The target is acylphosphatase, a small enzyme that hydrolyzes acyl phosphates. The site spans two helices and the loops beside them, and the binder is a nanobody (VHH).

Target sequence: MSDQRIHIFVTGKVQGVFFRQTLKTMAEKNNIFGWVKNLKDGRVEAVLEGNQEKISRMIEWSHGGPPNAQVEDVEIRNETFIGEFSKFDVLY

Starting nanobody: QVQLQESGGGLVQAGGSLRLSCAASGNIFSILNMGWYRQAPGKERELVAGIVLDDTINYADSVKGRFTISRDNAKNTVYLQMNSLKPEDTAVYYCAVKARLRGGSSRYDSYWGQGTQVTVSS

A model of the two together, with the target as the first chain:
Amino acid sequence: MSDQRIHIFVTGKVQGVFFRQTLKTMAEKNNIFGWVKNLKDGRVEAVLEGNQEKISRMIEWSHGGPPNAQVEDVEIRNETFIGEFSKFDVLY
Amino acid sequence: QVQLQESGGGLVQAGGSLRLSCAASGNIFSILNMGWYRQAPGKERELVAGIVLDDTINYADSVKGRFTISRDNAKNTVYLQMNSLKPEDTAVYYCAVKARLRGGSSRYDSYWGQGTQVTVSS
């Protein structure tokens, strides 16, 4: 299956560092749909649906994040692909 | 270690142009992203423009259409062409790199230049 659904939680200094905005730009370029949001506990949460190889590149990036971030951990959950999204949103 | 060599800042009148450059050198294994941030007095540092995974370009809304980021991968060098400059573009501009070094660590770390002042007079 070439399409994939991945759910991630990113821990570290990851809010207020353009993490969500950068992830959205990458998703739009790669036709990856879903969402990203800041959690109250300081983490970033995202759901990504689309091409497996494109998602893998975005996950690789998430381990480093933008230059003003400090990523300590990326939790990755594989989920059954649903195809429920038609865009990539930053949620609040 | 990574060294960042910035150049191209200065004083310019509104409507003018400047071109910044930043060369990254050292024992770099891979670069996750390179780009430019800026910080005006009393403000938080903000993204200006960045190149992510060598194919994705990100611009702050306030500079779209006026600034262009580009790079020379052979030299690990990023450029920022700044056109139609405004007084509100006045800031210290920092080159930033997220990279992994040769020598075993798989961790990406951030490296920042010393900053170059851009001052746009009205």

Every structure and binding outcome here is computed, and none comes from an experiment. Numbering runs sequentially along each chain and follows no antibody scheme.

At the start, the binder's CDR2 lies against target helix residues T22, T25, M26, K29, R57 and W61, while its CDR1 reaches W61 and the stretch from G64 to P67. CDR3 and several framework residues surround the target's P67 loop, with the framework also covering F18. Each variant is built on the best design so far and compared with it.

The short version for L32F with V52I: likely much worse binding. The binder's L32 in CDR1 and V52 in CDR2 both lean on target W61, and with both enlarged the nanobody cannot be placed reliably. Crowding is a plausible cause, though either swap could be responsible. The starting design stays.

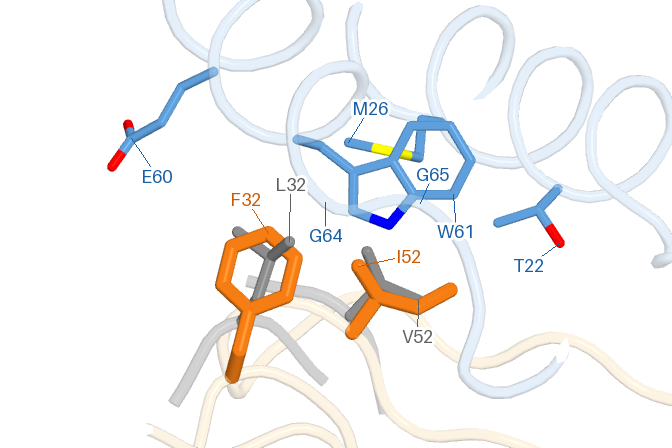
L32F and V52I near target M26, W61 and G64, with old side chains in gray, new ones in orange and target residues in blue. Only one of the repeated predictions is pictured each time, with dashes for its possible hydrogen bonds; only those that persist from model to model count as bonds in the text.

In the L32T and N58I variant, the binder's predicted hold on the target is stronger. In CDR2, I58 trades hydrogen bonds to target T22 and T25 for nonpolar contact with T25. The binder's T32 only grazes W61, and its N33 loses a hydrogen bond to the target's G65 backbone, so position 58 seems the likelier source of the gain. Both swaps carry forward.

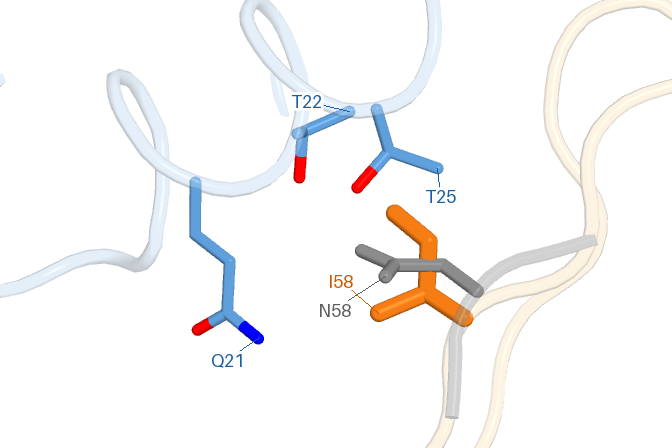
N58I beside target Q21, T22 and T25.

If I had to sum up the prediction for S30K with T32L in a word, it'd be neutral. In CDR1, the previously idle position 30 gains a salt bridge to target E60, and L32 recovers contact with W61 and G64. The added contacts do not explain the flat result, and neither swap is kept.

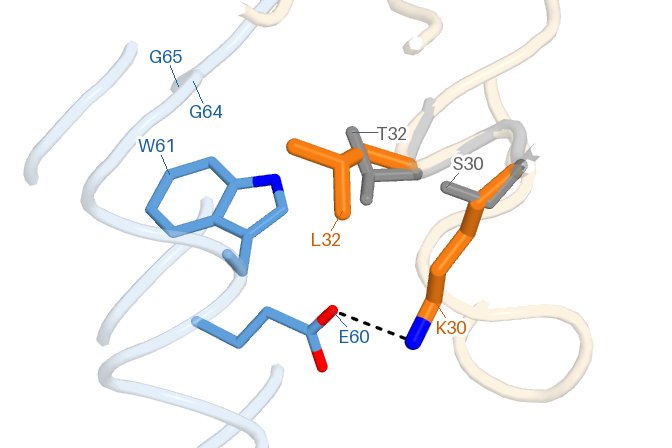
T32L and S30K near target E60, W61 and G64.

The short version for I58R: likely much worse binding. Arginine keeps isoleucine's contact with target T25 and adds a hydrogen bond to T22. Perhaps that does not repay the cost of confining a long, charged side chain against uncharged threonines. I58 stays.

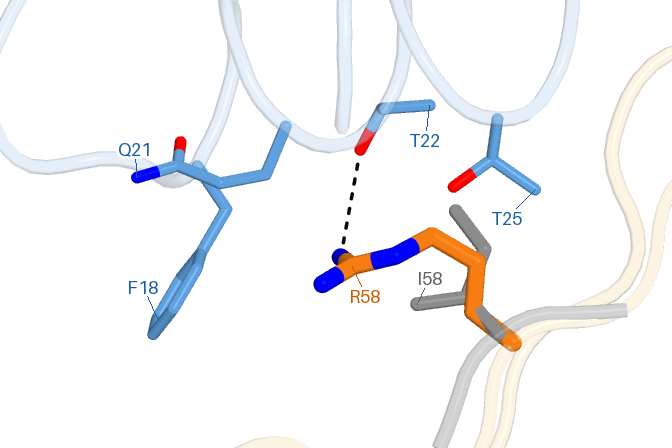
I58R among target F18, Q21, T22 and T25.

In the N33F and I58L variant, the modelled hold is stronger. In CDR1, F33 gives up asparagine's hydrogen bond to target W61 but stays against P67, while L58 keeps the contact with T25. Aromatic rings often stack well on proline, and leucine may fit the helix better, but the effects are not separated. The best design so far now has T32, F33 and L58.

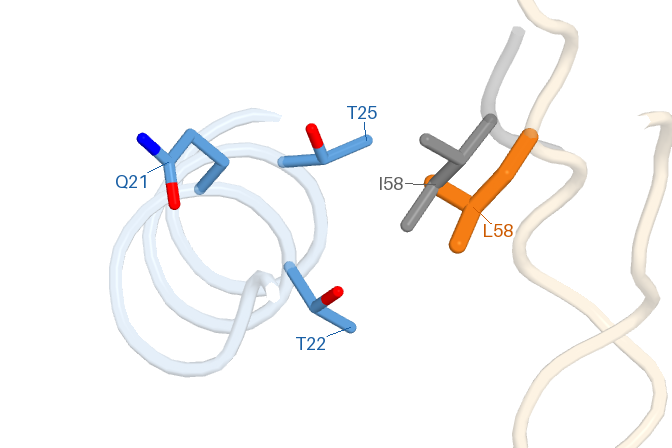
I58L beside target Q21, T22 and T25.

Summed up briefly, the prediction for D54W with K98L is far worse. The binder's D54 in CDR2 forms a salt bridge with target R57, and its K98 in CDR3 hydrogen-bonds to the backbone of G64 and A69. Neither replacement can do the same job, and no dependable binding arrangement emerges. Both are dropped.

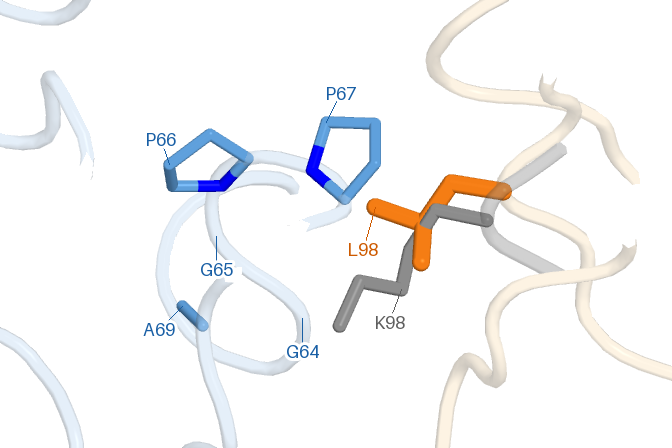
K98L beside target G64, P66, P67 and A69.

The short version for L53D with K98W: likely much worse binding. In CDR2, L53 rests against target M26, R57 and W61, a largely nonpolar patch that probably suits aspartate poorly. Tryptophan also removes the binder's K98 amine from the target loop. The variant's placement is uncertain, and neither swap is kept.

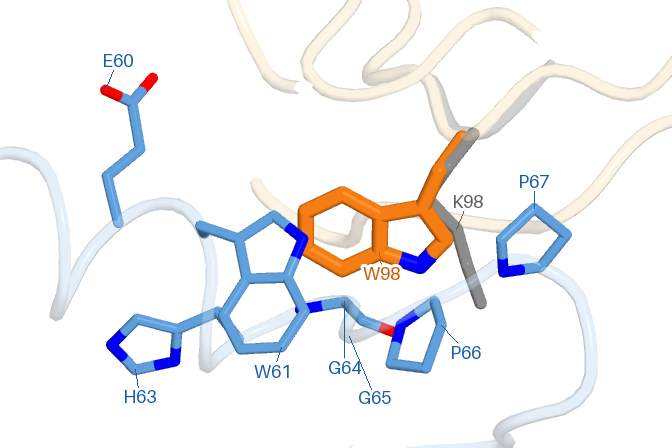
K98W, with the variant laid onto the earlier design's pose, near target W61, H63, G64 and P67.

In the F33Y and K98I variant, the predicted hold is far weaker. The binder's Y33 still meets target P67, and I98 lies along G64, P66 and P67, but lysine's hydrogen bonds to the backbone are gone. This suggests that nonpolar contact cannot replace them, although the new hydroxyl at 33 may also cost something. Both swaps are dropped.

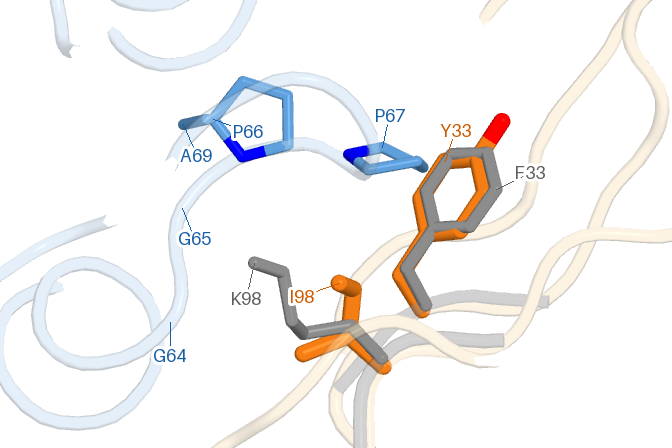
K98I and F33Y around target G64, P66, P67 and A69.

In a word, the prediction for T32L alone is better. Threonine reaches only target W61, whereas leucine spans W61 and G64, and the binder's D55 regains contact with target K29. The longer nonpolar side chain probably fills this surface more fully. Its earlier neutral showing came with S30K and different residues at 33 and 58, so context appears to matter. L32 joins F33 and L58 in the best design so far.

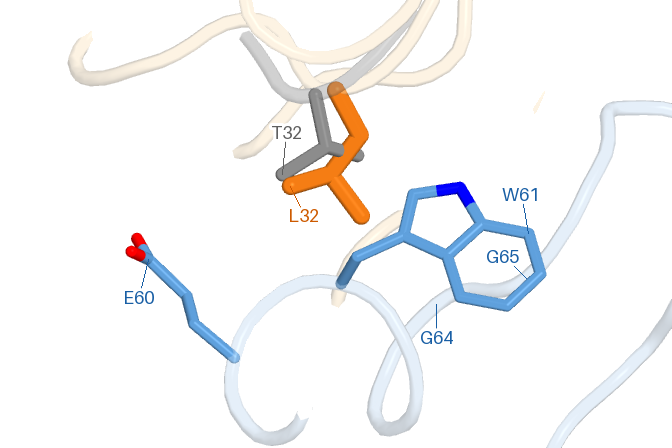
T32L beside target E60, W61, G64 and G65.

The short version for D54G with L58T: likely worse binding. Glycine forfeits the salt bridge to target R57, and threonine only brushes T25, where leucine covers T22 and T25. Either loss could matter, and a new hydrogen bond from binder Y37 to target N68 apparently does not compensate. Neither swap is kept.

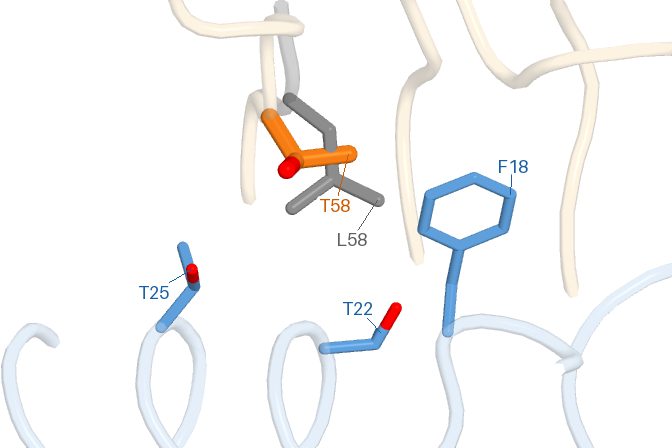
L58T near target F18, T22 and T25.

In the V52R and S110T variant, the computed hold is far weaker. Valine sits against target M26 and W61, while arginine only skims T22 and M26. In CDR3, T110 loses serine's hydrogen bond to the target's P67 backbone. The whole nanobody shifts, possibly because arginine cannot fit in valine's place, and its L47 leaves target F18. Both swaps are dropped.

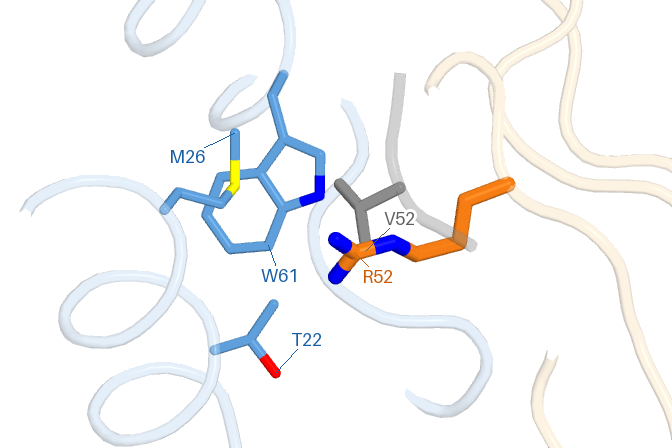
V52R near target T22, M26 and W61.

If I had to sum up A96Y with K98Y, it'd be a far worse prediction. The binder's A96 and K98, both in CDR3, sit close against target P67, and with tyrosines there the complex has no trustworthy model. The rings may crowd the loop while removing lysine's backbone bonds. Neither is kept.

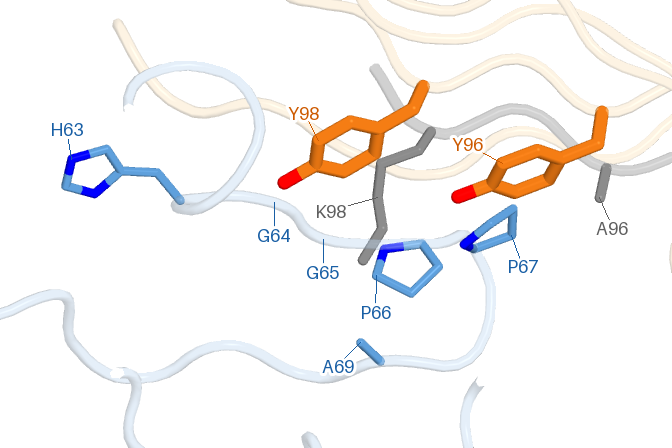
K98Y and A96Y around target G64, P66, P67 and A69.

The short version for F33D with L58I: likely much worse binding. I58 meets target T22 and T25 as leucine does. D33 stays by P67 and hydrogen-bonds to W61, while the binder's K98 loses its bond to the P66 backbone. Replacing a ring with a partly buried charge seems the likelier problem. Both swaps are dropped.

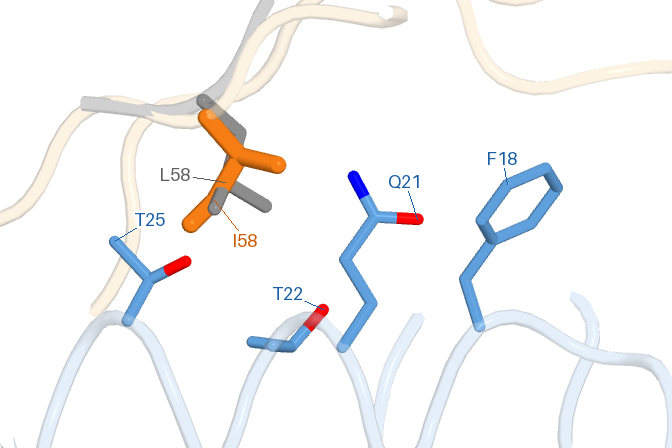
L58I among target F18, Q21, T22 and T25.

In the F33N and L58K variant, the expected hold is far weaker. The swaps take the ring away from target P67 and put a charge where leucine meets T22 and T25. The result echoes I58R, but without a reliable placement there are no new contacts to interpret. Neither is kept.

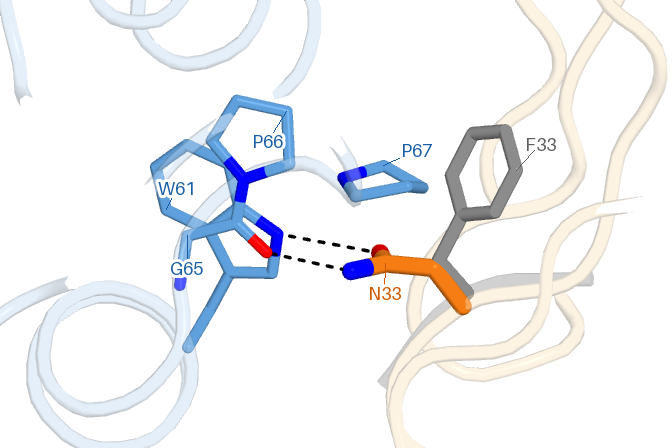
F33N near target W61, G65, P66 and P67.

Put briefly, F33P with L58I is predicted to be far worse. Proline removes the aromatic face from target P67 and may distort CDR1, and the model settles on no clear position for the binder. Isoleucine at 58 reaches target T25 in other variants, so proline is the stronger suspect. Both are dropped.

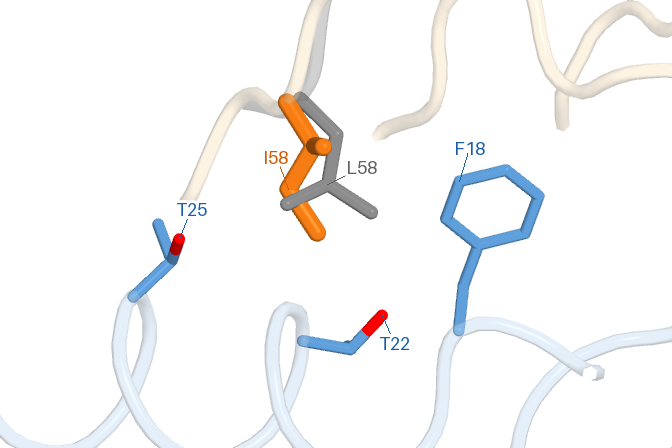
L58I beside target F18, T22 and T25.

The short version for L58F: likely worse binding. Phenylalanine leaves target T22 and T25 and rests on Q21 instead. The binder's Y37 gains contacts with target F18 and N68, evidently without making up the difference. The ring is probably too large for the place leucine occupies, and L58 stays.

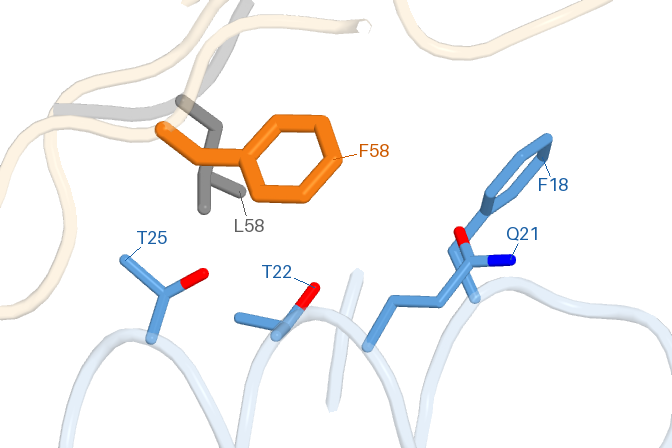
L58F among target F18, Q21, T22 and T25.

In the F33N and T56I variant, the predicted hold is far weaker. N33 still touches target P67 and adds a hydrogen bond to the G65 backbone, while I56 in CDR2 keeps M26 but loses T25. This fits a preference for a ring at 33, although T56I may share the blame. Neither is kept.

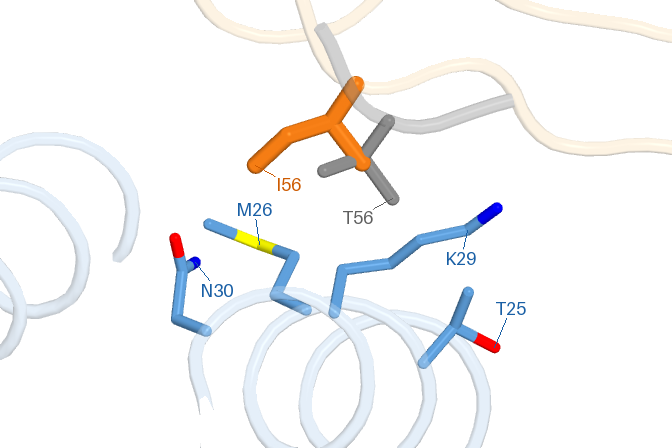
T56I beside target T25, M26, K29 and N30.

If I had to sum up the prediction for L32S with L58F in a word, it'd be worse. Serine loses target G64 and hardly reaches W61, and F58 again moves from T22 and T25 to Q21. Since L58F also does worse alone, serine's share is unclear. Both are dropped.

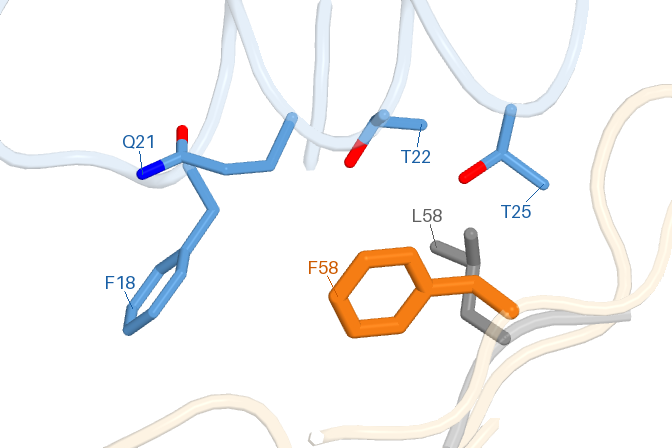
L58F near target F18, Q21, T22 and T25.

The short version for V52R with Y108G: likely much worse binding. Arginine replaces the valine lying against target M26 and W61, and glycine removes the CDR3 tyrosine that hydrogen-bonds to E60 and covers H63 and G64. Either change could explain why no credible complex is found, and neither is kept.

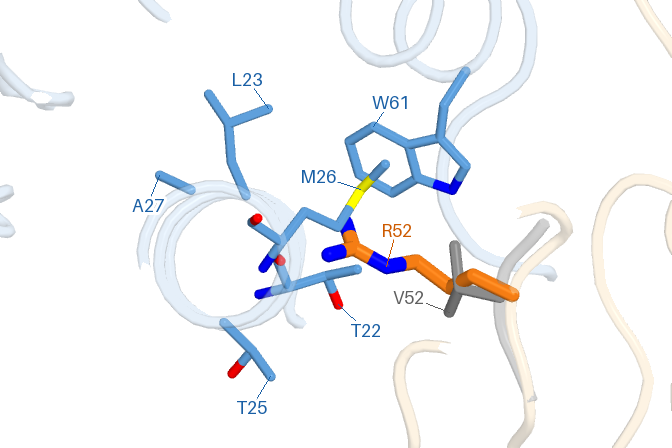
V52R, with the variant laid onto the earlier design's pose, near target T22, M26 and W61.

The best design overall is the one produced by T32L alone. Because that swap restores the original leucine, it differs from the start only by N33F and N58L. Its predicted binding is far better than the starting design's, and its interface is modelled with confidence.

Final nanobody: QVQLQESGGGLVQAGGSLRLSCAASGNIFSILFMGWYRQAPGKERELVAGIVLDDTILYADSVKGRFTISRDNAKNTVYLQMNSLKPEDTAVYYCAVKARLRGGSSRYDSYWGQGTQVTVSS

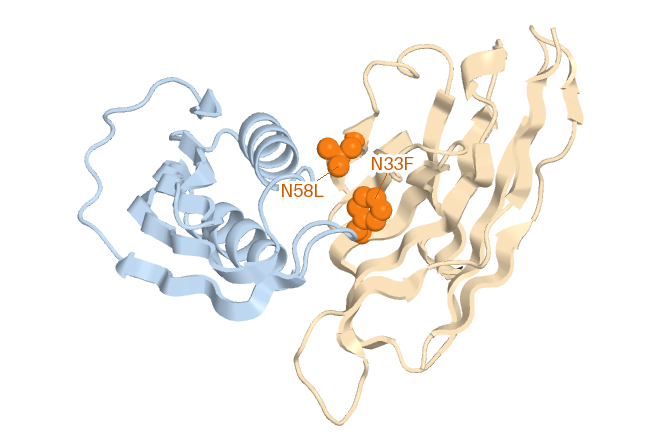
The whole final complex, with the target in pale blue, the binder in pale orange and the side chains changed by N33F and N58L as orange spheres.

The predictions favor a binder that encloses the target's P67 loop and lays modest nonpolar side chains along its helices. At the loop, they favor phenylalanine at binder position 33 against P67, and lysine at 98 to hydrogen-bond with the backbone of G64, P66 and A69. Every variant replacing F33 or K98 does far worse, though always alongside another swap. The binder's Y37, A96, S110 and W112 complete the enclosure.

Along the helices, single swaps support leucine at binder position 32, against target W61 and G64, and a medium-sized aliphatic residue at 58, such as leucine against T22 and T25. Paired swaps give less direct support for keeping the binder's V52 and L53 on target M26 and W61, T56 on T25 and M26, D54 paired with R57, and Y108 bonded to E60.

The predictions argue against charge at binder positions 33, 52, 53 and 58, against bulky rings at 32, 58 and 96, and against nonpolar or aromatic replacements for K98. An added hydrogen bond or salt bridge is a poor guide by itself, since several variants gain one with no improvement in predicted binding.